The target is a bacterial ferritin-like domain-containing protein. Its binding site is a mostly helical surface where hydrophobic patches lie beside several arginines, and the starting design is a helical minibinder of 68 residues.

Target sequence: MSYISELAIAYIKGYKNQTFENYTNLLTEVCQIHSPPHGMAWYGNLYRQCARNQEWFANSLIINAREEGKGSQEAWQLSQCIENQEFTRLVRNHSIDESRHSKMFVTLLNILFPTEIEADFRTNLKELSPSYSQQNHPPTAVISPDQVIDEQLLMDTLIQINLLEIRALVLQLLLRPVLQAYARPEDLQKVTTMSDKFISDESNHIGYSAYCIEEYIKLGNRDWVREIMIRRQASVNEFCLEKIDLEQVTG

Starting binder: MEFTKEMLEKMEDFSDLELAYLKLKANPDQKKKIDKILRLIFIIDKASEEEKKPIFEEIIKLFEEVKE

Computed backbone of the complex, before any changes:
Amino acid sequence: MSYISELAIAYIKGYKNQTFENYTNLLTEVCQIHSPPHGMAWYGNLYRQCARNQEWFANSLIINAREEGKGSQEAWQLSQCIENQEFTRLVRNHSIDESRHSKMFVTLLNILFPTEIEADFRTNLKELSPSYSQQNHPPTAVISPDQVIDEQLLMDTLIQINLLEIRALVLQLLLRPVLQAYARPEDLQKVTTMSDKFISDESNHIGYSAYCIEEYIKLGNRDWVREIMIRRQASVNEFCLEKIDLEQVTG
Amino acid sequence: MEFTKEMLEKMEDFSDLELAYLKLKANPDQKKKIDKILRLIFIIDKASEEEKKPIFEEIIKLFEEVKE
């Protein structure tokens, strides 16, 4: 049985000093309907088995840097289309965090594998990590009506973000002992501090999106949110299974 | 009913996330011990046969200390 909903709820405890009662009740129900593979013991066992291979693990850091960078660009683009200024700020801050996470994965790669990466490849790693900041891109005054994202499309997107960020938290929890094991003793504290930051940031991303979802439910949209969360959890579970190289694990 | 080492040696059913969840409730000393347990579980499969027993014994010791 997966503990994913309980874990996510525990990690967002106290965010904005709120409990998000409607969201947490729905998340619990949805995870019972579509149990996430990433919350299962076999998933963590699979991750450890793969991560014990140094080449696999180094490559996984590169993939994470790329995926965080891509996610940063997508969140930044989304924030340009949101009419609600509070939600705009939250999504923009999320993009900035993902930009930083991408750079942190490149940094981890350099800390853990300083001699295993060729110089021309190192030059290309910088392309994985876009830079965004509130100082460089202040809020625009007016968004054209035809550039504003549809409300239900926005909320569907925030639901997908929420469920994917829960998966990201799980992956960071699985990643932590692996990072600490590969780190030289002199690097252990730095790696641990970076892991703490990842986990804290993923918790905040779950929290802010949970807040957005809770507000939408309060406006009378609980049945719609429930339907979308069920559908998107099934999609996240399928995505999670597609990322697994089952042929290498079933050996 | 007595706890056996063979039950602990079958770590394939071990859930990293259950330990991460337990860590949320732990004091700072217990958190460090849980982090070490997770690292040792990761390391033990690559350890030589000579090293596996001391690593496993350390894992058991840390579990007992966390429960206190």
């Amino acid at each position: 049985m997966s503990y994913i909903s309980e874990l996510a709820i525990a990690y967002i405890k106290g965010y904005k000093n709120q409990t998000f009662e409607n969201y947490t009740n729905l998340l619990t129900e949805v995870c019972q309907i579509h149990s996430p593979p990433h919350g299962m013991a076999w998933y963590g066992n699979l991750y450890r088995q793969c991560a014990r291979n140094q080449e696999w693990f180094a490559n996984s850091l590169i993939i994470n840097a790329r995926e965080e960078g891509k996610g940063s660009q997508e969140a930044w683009q989304l924030s340009q289309c949101i009419e609600n200024q509070e939600f705009t700020r939250l999504v923009r801050n999320h993009s900035i965090d993902e930009s930083r996470h991408s750079k942190m994965f490149v940094t981890l790669l350099n800390i853990l594998f300083p001699t295993e990466i060729e110089a021309d490849f190192r030059t290309n790693l910088k392309e994985l990590s876009p830079s965004y900041s509130q100082q460089n891109h202040p809020p625009t005054a007016v968004i054209s009506p035809d550039q504003v994202i549809d409300e239900q499309l926005l909320m569907d997107t925030l639901i997908q973000i929420n469920l994917l960020e829960i998966r990201a938290l799980v992956l960071q929890l699985l990643l932590r002992p692996v990072l600490q094991a590969y780190a030289r003793p002199e690097d252990l504290q730095k790696v641990t501090t970076m892991s703490d930051k990842f986990i804290s940031d993923e918790s905040n991303h779950i929290g802010y999106s949970a807040y957005c979802i809770e507000e939408y439910i309060k406006l009378g949209n609980r049945d719609w949110v429930r339907e979308i969360m069920i559908r998107r959890q099934a999609s996240v579970n399928e995505f999670c299974l597609e990322k697994i190289d089952l042929e290498q694990v079933t050996g | 009913m007595e706890f056996t080492k063979e039950m602990l040696e079958k770590m394939e059913d071990f859930s990293d996330l259950e330990l991460a969840y337990l860590k949320l409730k732990a004091n700072p000393d217990q958190k460090k011990k849980i982090d070490k347990i997770l690292r040792l579980i990761f390391i033990i499969d690559k350890a030589s046969e000579e090293e596996k027993k001391p690593i496993f014994e350390e894992i058991i010791k840390l579990f007992e200390e966390v429960k206190e």

All structures and outcomes here are computed: prediction, not an assay, decides each comparison. Binder helix 2 lays L17, A20, Y21 and L24 against the target's N-terminal helix and the patch around target L173. Binder helix 3 runs past target R176 and P177 toward target R48 and R52. Each mutant is made from, and compared with, the best design so far, called the template. Residues belong to the binder unless marked as the target's.

The first mutant, D16E/D35P, changes two aspartates that form salt bridges: D16 in helix 2 pairs with target R48 and rests on target L174, while D35 in helix 3 pairs with target R176. The mutations likely make a far looser binder than the template. No reliable bound arrangement emerges, so there are no new contacts to inspect. Proline removes a charge and tends to break helices, making it the stronger suspect, but the longer glutamate may contribute.

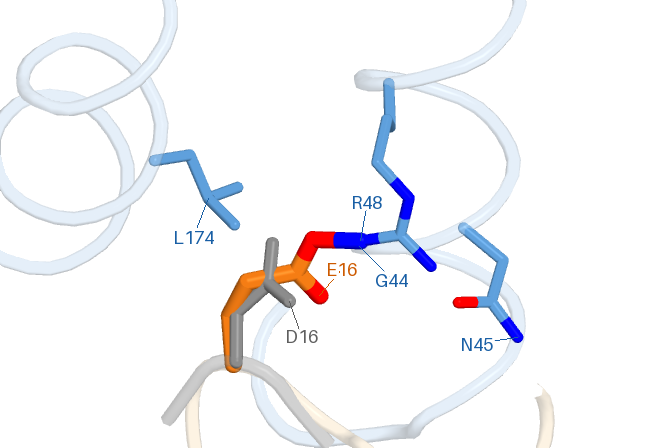
D16E beside target N45, R48 and L174, with the old side chain gray, the new one orange and target residues blue. The close-ups each come from a single predicted structure, whose polar contacts are dashed; the text follows the consensus of the predictions, so the two can differ.

M7S/D16I/K46G alters M7, which has no lasting target contact, the D16 salt bridge, and K46 in helix 3, which lies against target R52 and hydrogen bonds to its backbone. This mutant should bind about as avidly as the template, which is kept. I16 rests on target R48 and L174, G46 hardly reaches target R52, and D45 picks up a salt bridge to target R48. The new packing and ion pair may offset what is lost.

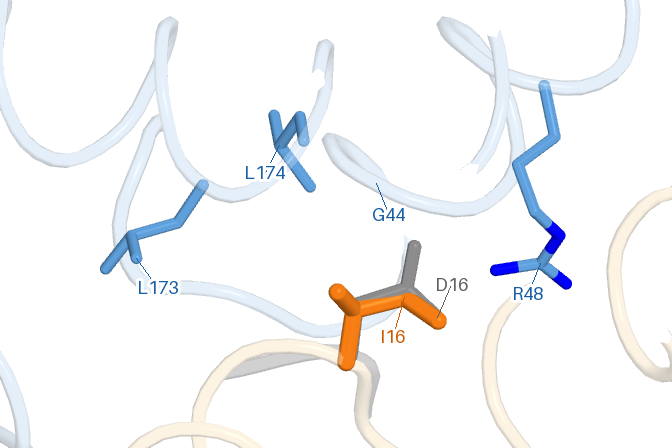
D16I with target G44, R48, L173 and L174.

A20Y/D45Q replaces a helix 2 alanine that touches target L173 and a helix 3 aspartate paired with target R52. Predicted affinity rises, and this mutant becomes the template. Y20 keeps the contact with target L173 and adds a hydrogen bond to its backbone. Q45 lies along target R48 and R52 and hydrogen bonds to target N45, to the backbone of target Q49 and, through its own backbone, to target R52. A longer, neutral amide may suit this polar patch better than a carboxylate, although the gain cannot be assigned to either mutation alone.

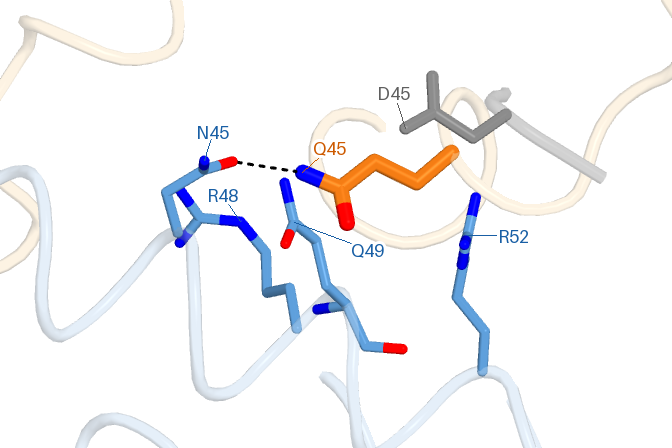
D45Q among target N45, R48, Q49 and R52.

D16A/E18R/R39F removes the bridge to target R48, reverses a helix 2 charge beside target Y3, and replaces a helix 3 arginine lying on target P177 and Q180. Computed binding comes out about equal to that of the template, which stays. A16 makes little contact, R18 still meets target Y3, and F39 covers target Q180 and A181. The charge at 16 again appears dispensable, and positions 18 and 39 seem to accept quite different side chains.

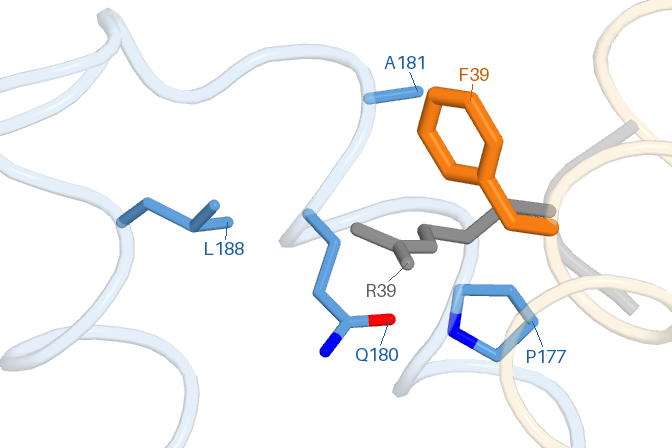
R39F near target P177, Q180 and A181.

D16L/Y21T changes the same aspartate along with a helix 2 tyrosine that spans target Y3, E6 and L7. The likely result is a looser binder than the template. L16 packs against target R48 and L174, much as the tolerated isoleucine does, but T21 only grazes the tyrosine's partners. Loss of the ring is the more plausible cause, since threonine is too short to cover that surface.

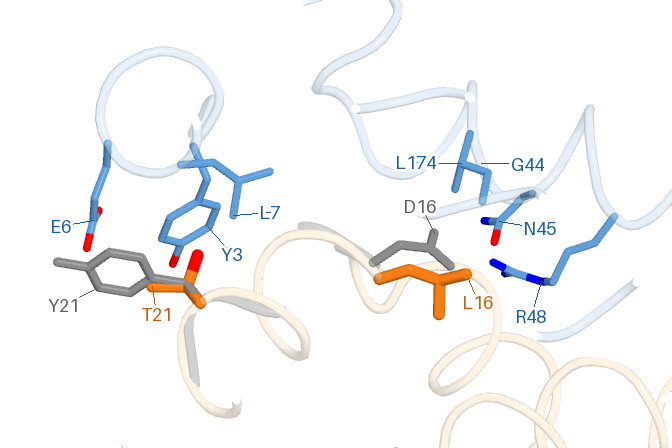
Y21T and D16L with target Y3, E6, L7, R48 and L174.

Y20F/F42Y/K46W alters Y20, bonded to the backbone of target L173, K46, resting on target R52, and F42, which reaches from helix 3 into a pocket formed by target R48, A51, R52, V178, A181 and Y182. This mutant is expected to bind far less avidly than the template. F20 still packs but loses its hydrogen bond, and W46 stays on target R52. Y42 bonds to the backbone of target A51 while giving up target R52 and Y182. Removing one hydroxyl and forcing another into a snug pocket could both be costly, and the bulky tryptophan cannot be cleared either.

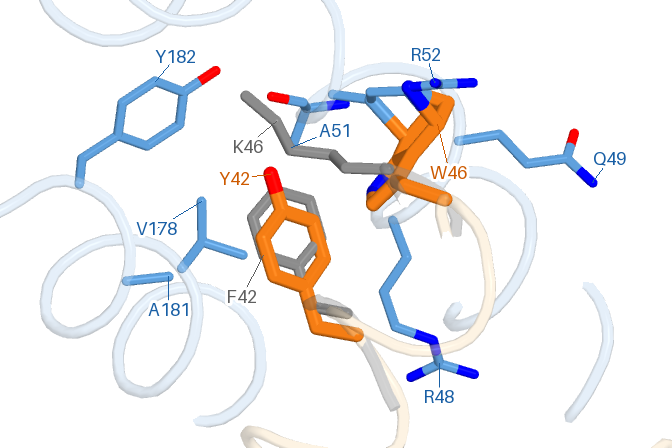
F42Y and K46W with target R48, A51, R52, V178, A181 and Y182.

E12F/K46T replaces a helix 1 glutamate that brushes target A41 and N45, together with the lysine on target R52. Predicted affinity falls below the template's. F12 scarcely meets target N45, and T46 still touches target R52. Elsewhere, Y21 exchanges target Y3 for target A10. These modest shifts do not clearly explain the loss.

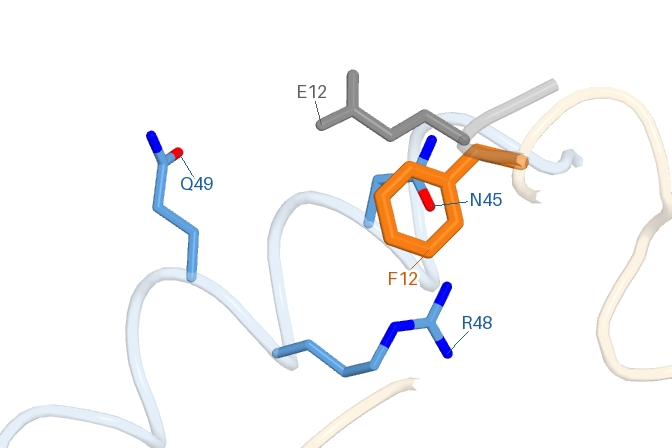
E12F beside target N45, R48 and Q49.

F42L/Q45I changes the pocket phenylalanine and the glutamine bonded to target N45, Q49 and R52. Modelled binding comes out much weaker than for the template. L42 reaches only target R48 and V178, and I45 keeps its packing but none of the hydrogen bonds. An underfilled pocket and a lost polar network are both plausible causes, and their shares cannot be separated.

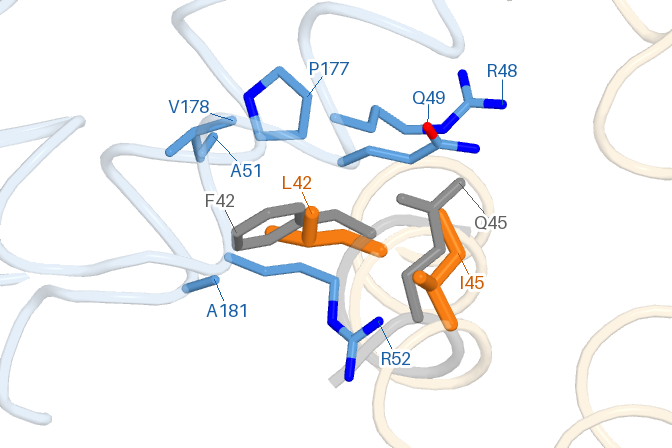
F42L and Q45I with target R48, Q49, R52, V178 and A181.

E12H/D35N/I41Q alters the lightly engaged E12, the salt bridge from D35 to target R176, and a helix 3 isoleucine lying against target R48. These mutations are predicted to make a looser binder than the template. H12 has no lasting contact, while N35 and Q41 merely skim their arginines. Neutral asparagine cannot form an ion pair, and polar glutamine probably suits an arginine's hydrocarbon stem less well than isoleucine does.

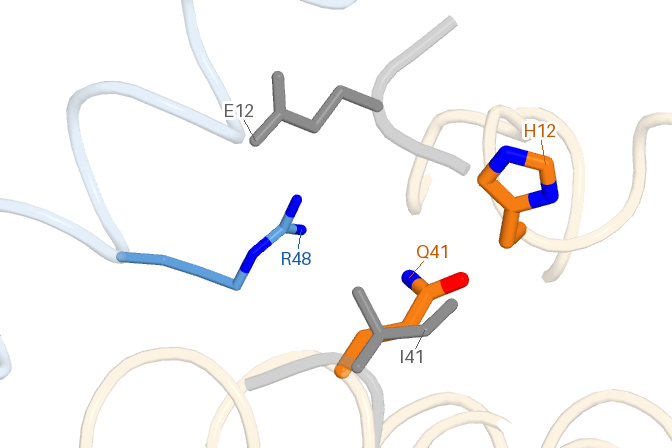
E12H and I41Q with target R48, the old binder superimposed on the new pose.

E12R/R39L reverses the charge near target A41 and N45 and replaces the arginine on target P177 and Q180. The mutant should bind about as avidly as the template and is not carried forward. R12 settles against target N45, and L39 against target Q180 and A181. With both leucine and phenylalanine accepted, position 39 seems not to need a positive charge.

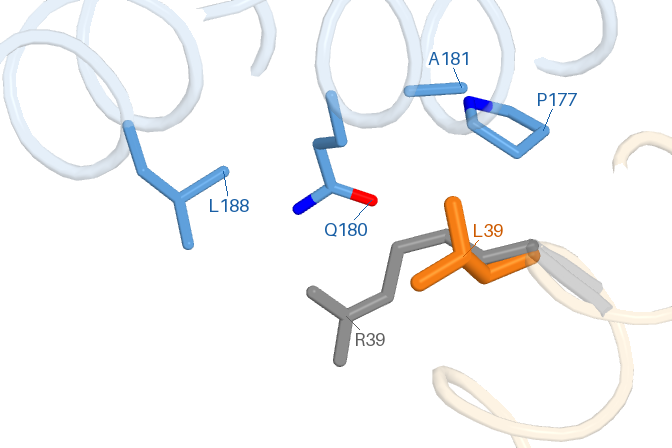
R39L near target P177, Q180 and A181.

M1G/S15N/F63Y changes two residues without steady target contacts, at the N terminus and in helix 4, and a serine in the loop before helix 2 that just brushes target G39 and A41. Predicted affinity goes up, and all three mutations enter the template. N15 packs against target A41 and hydrogen bonds to the backbone of target M1 and G39. Its amide apparently reaches loop atoms that serine cannot. This is the most visible explanation, though the other two mutations could act through the binder's fold.

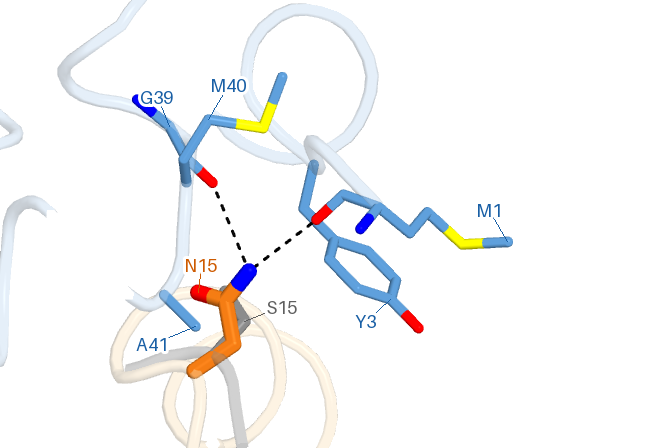
S15N among target M1, G39, M40 and A41.

E18D/Q30K/E68Q shortens the glutamate on target Y3 and changes two residues with no regular target partner, in helix 3 and at the C terminus. Computed binding is about level with the template, which is retained. D18 now only grazes target Y3, and K30 and Q68 remain unengaged. The packing at position 18 therefore seems to contribute little.

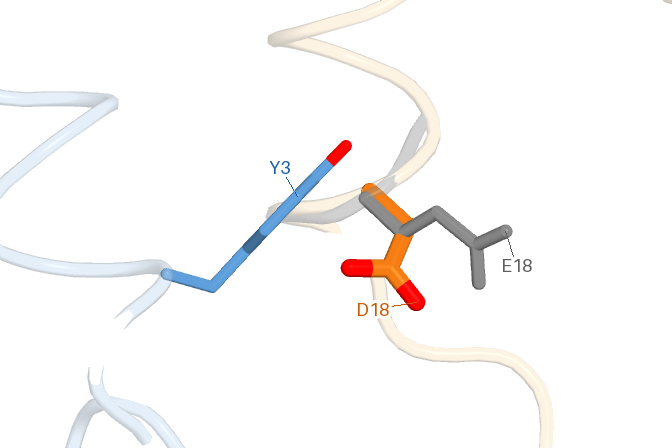
E18D beside target Y3.

D16Y/E18D/K46G changes the residues that meet target R48 and L174, target Y3 and target R52, respectively. The combination likely gives a looser binder than the template. Y16 lies on target G44 and L174 and no longer engages target R48, D18 hydrogen bonds to target Y3, and G46 makes little contact. Neighboring L17 loses target I4 and L7. Because E18D and K46G each appear in a neutral mutant, the large ring at 16 may be displacing helix 2, although small losses could also be adding up.

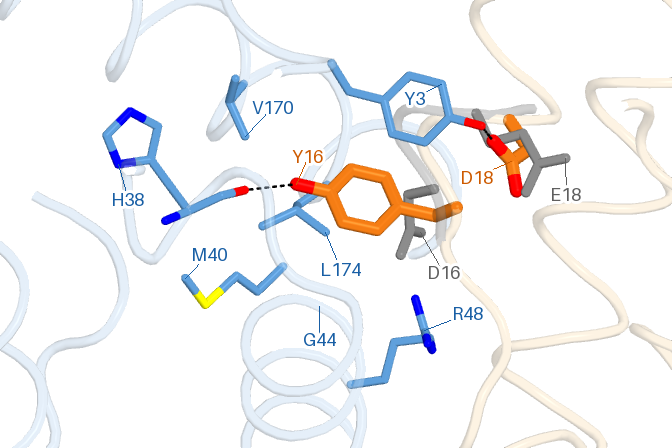
D16Y and E18D with target Y3, G44, R48 and L174.

E18D/L38M pairs the shortened acid beside target Y3 with a change to the helix 3 leucine that rests on target P177. This mutant is expected to bind less avidly than the template. M38 still meets the proline and D18 brushes target S2, but Y21 loses target Y3 and Q45 loses its bond to target Q49. Flexible methionine may seat the helix less well than leucine, though its effect is not isolated.

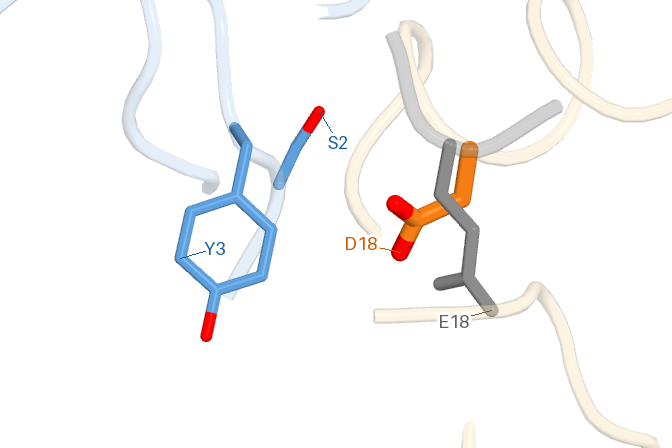
E18D with target S2 and Y3.

M11V/E12F changes two helix 1 residues: M11 has no steady contact, and E12 lies against target N45 in this template. Predicted affinity is essentially unchanged, and the template stays. V11 skims target N45, while F12 packs against it and makes a backbone hydrogen bond to it. Q45 loses its own bond to that residue, so the changes may cancel. Tolerance of F12 here hints that K46T contributes to the loss in E12F/K46T, although the templates differ.

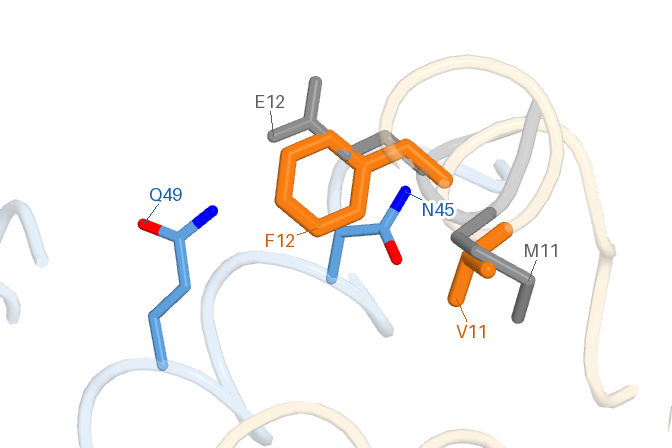
E12F and M11V near target N45 and Q49.

D13V/L38V replaces a helix 1 aspartate that just reaches target A41, and the leucine on target P177. Modelled binding comes out weaker than for the template. V13 has no lasting contact. V38 still touches the proline, but R39 no longer does, and the salt bridge from D35 to target R176 disappears. Short, β-branched valine is a poorer helix former than leucine and may unsettle this stretch of helix 3, though D13V could share the blame.

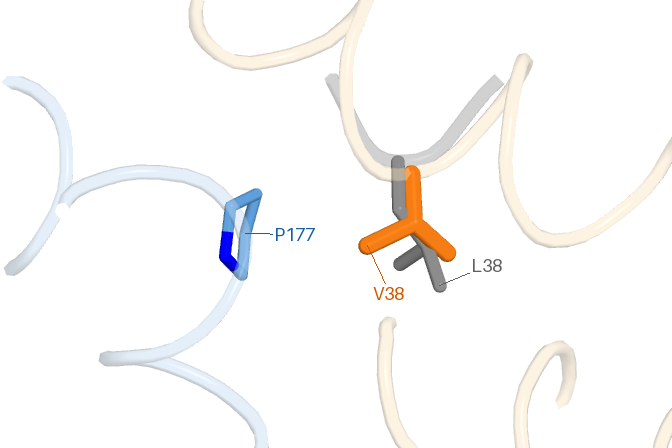
L38V beside target P177.

The best design overall carries M1G/S15N/A20Y/D45Q/F63Y. Its interface is modelled with confidence, and it is predicted to bind far better than the starting design.

Final binder: GEFTKEMLEKMEDFNDLELYYLKLKANPDQKKKIDKILRLIFIIQKASEEEKKPIFEEIIKLYEEVKE

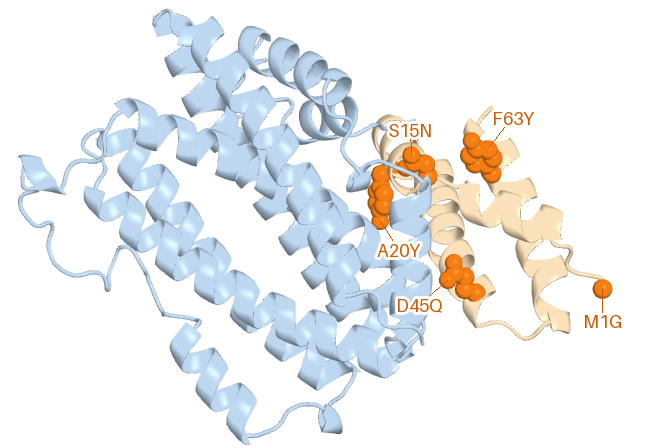
The whole final complex, with the target pale blue, the binder pale orange and the side chains that differ from the start as orange spheres.

For this target, the predictions favor well-fitted hydrophobic side chains bordered by neutral groups that hydrogen bond to the target's backbone. The packing comes from phenylalanine at 42 in the pocket around target A51 and V178, tyrosine at 21 and leucine at 17 on the target's N-terminal helix, leucine at 38 on target P177, and isoleucine at 41 on target R48. The polar contacts come from asparagine at 15, tyrosine at 20 and glutamine at 45, with aspartate at 35 facing target R176. Positions 12, 18 and 39 appear more permissive, and position 16 accepts alanine or isoleucine in place of its salt bridge.

Because the mutations come in groups, each single-position preference is an inference. Within that limit, the predictions argue against proline or loss of charge at 35, shrinking the rings at 21 and 42, removing the hydroxyl at 20 or adding one at 42, and a bulky aromatic at 16. They also disfavor methionine or valine at 38, a polar residue at 41 and a purely hydrophobic one at 45.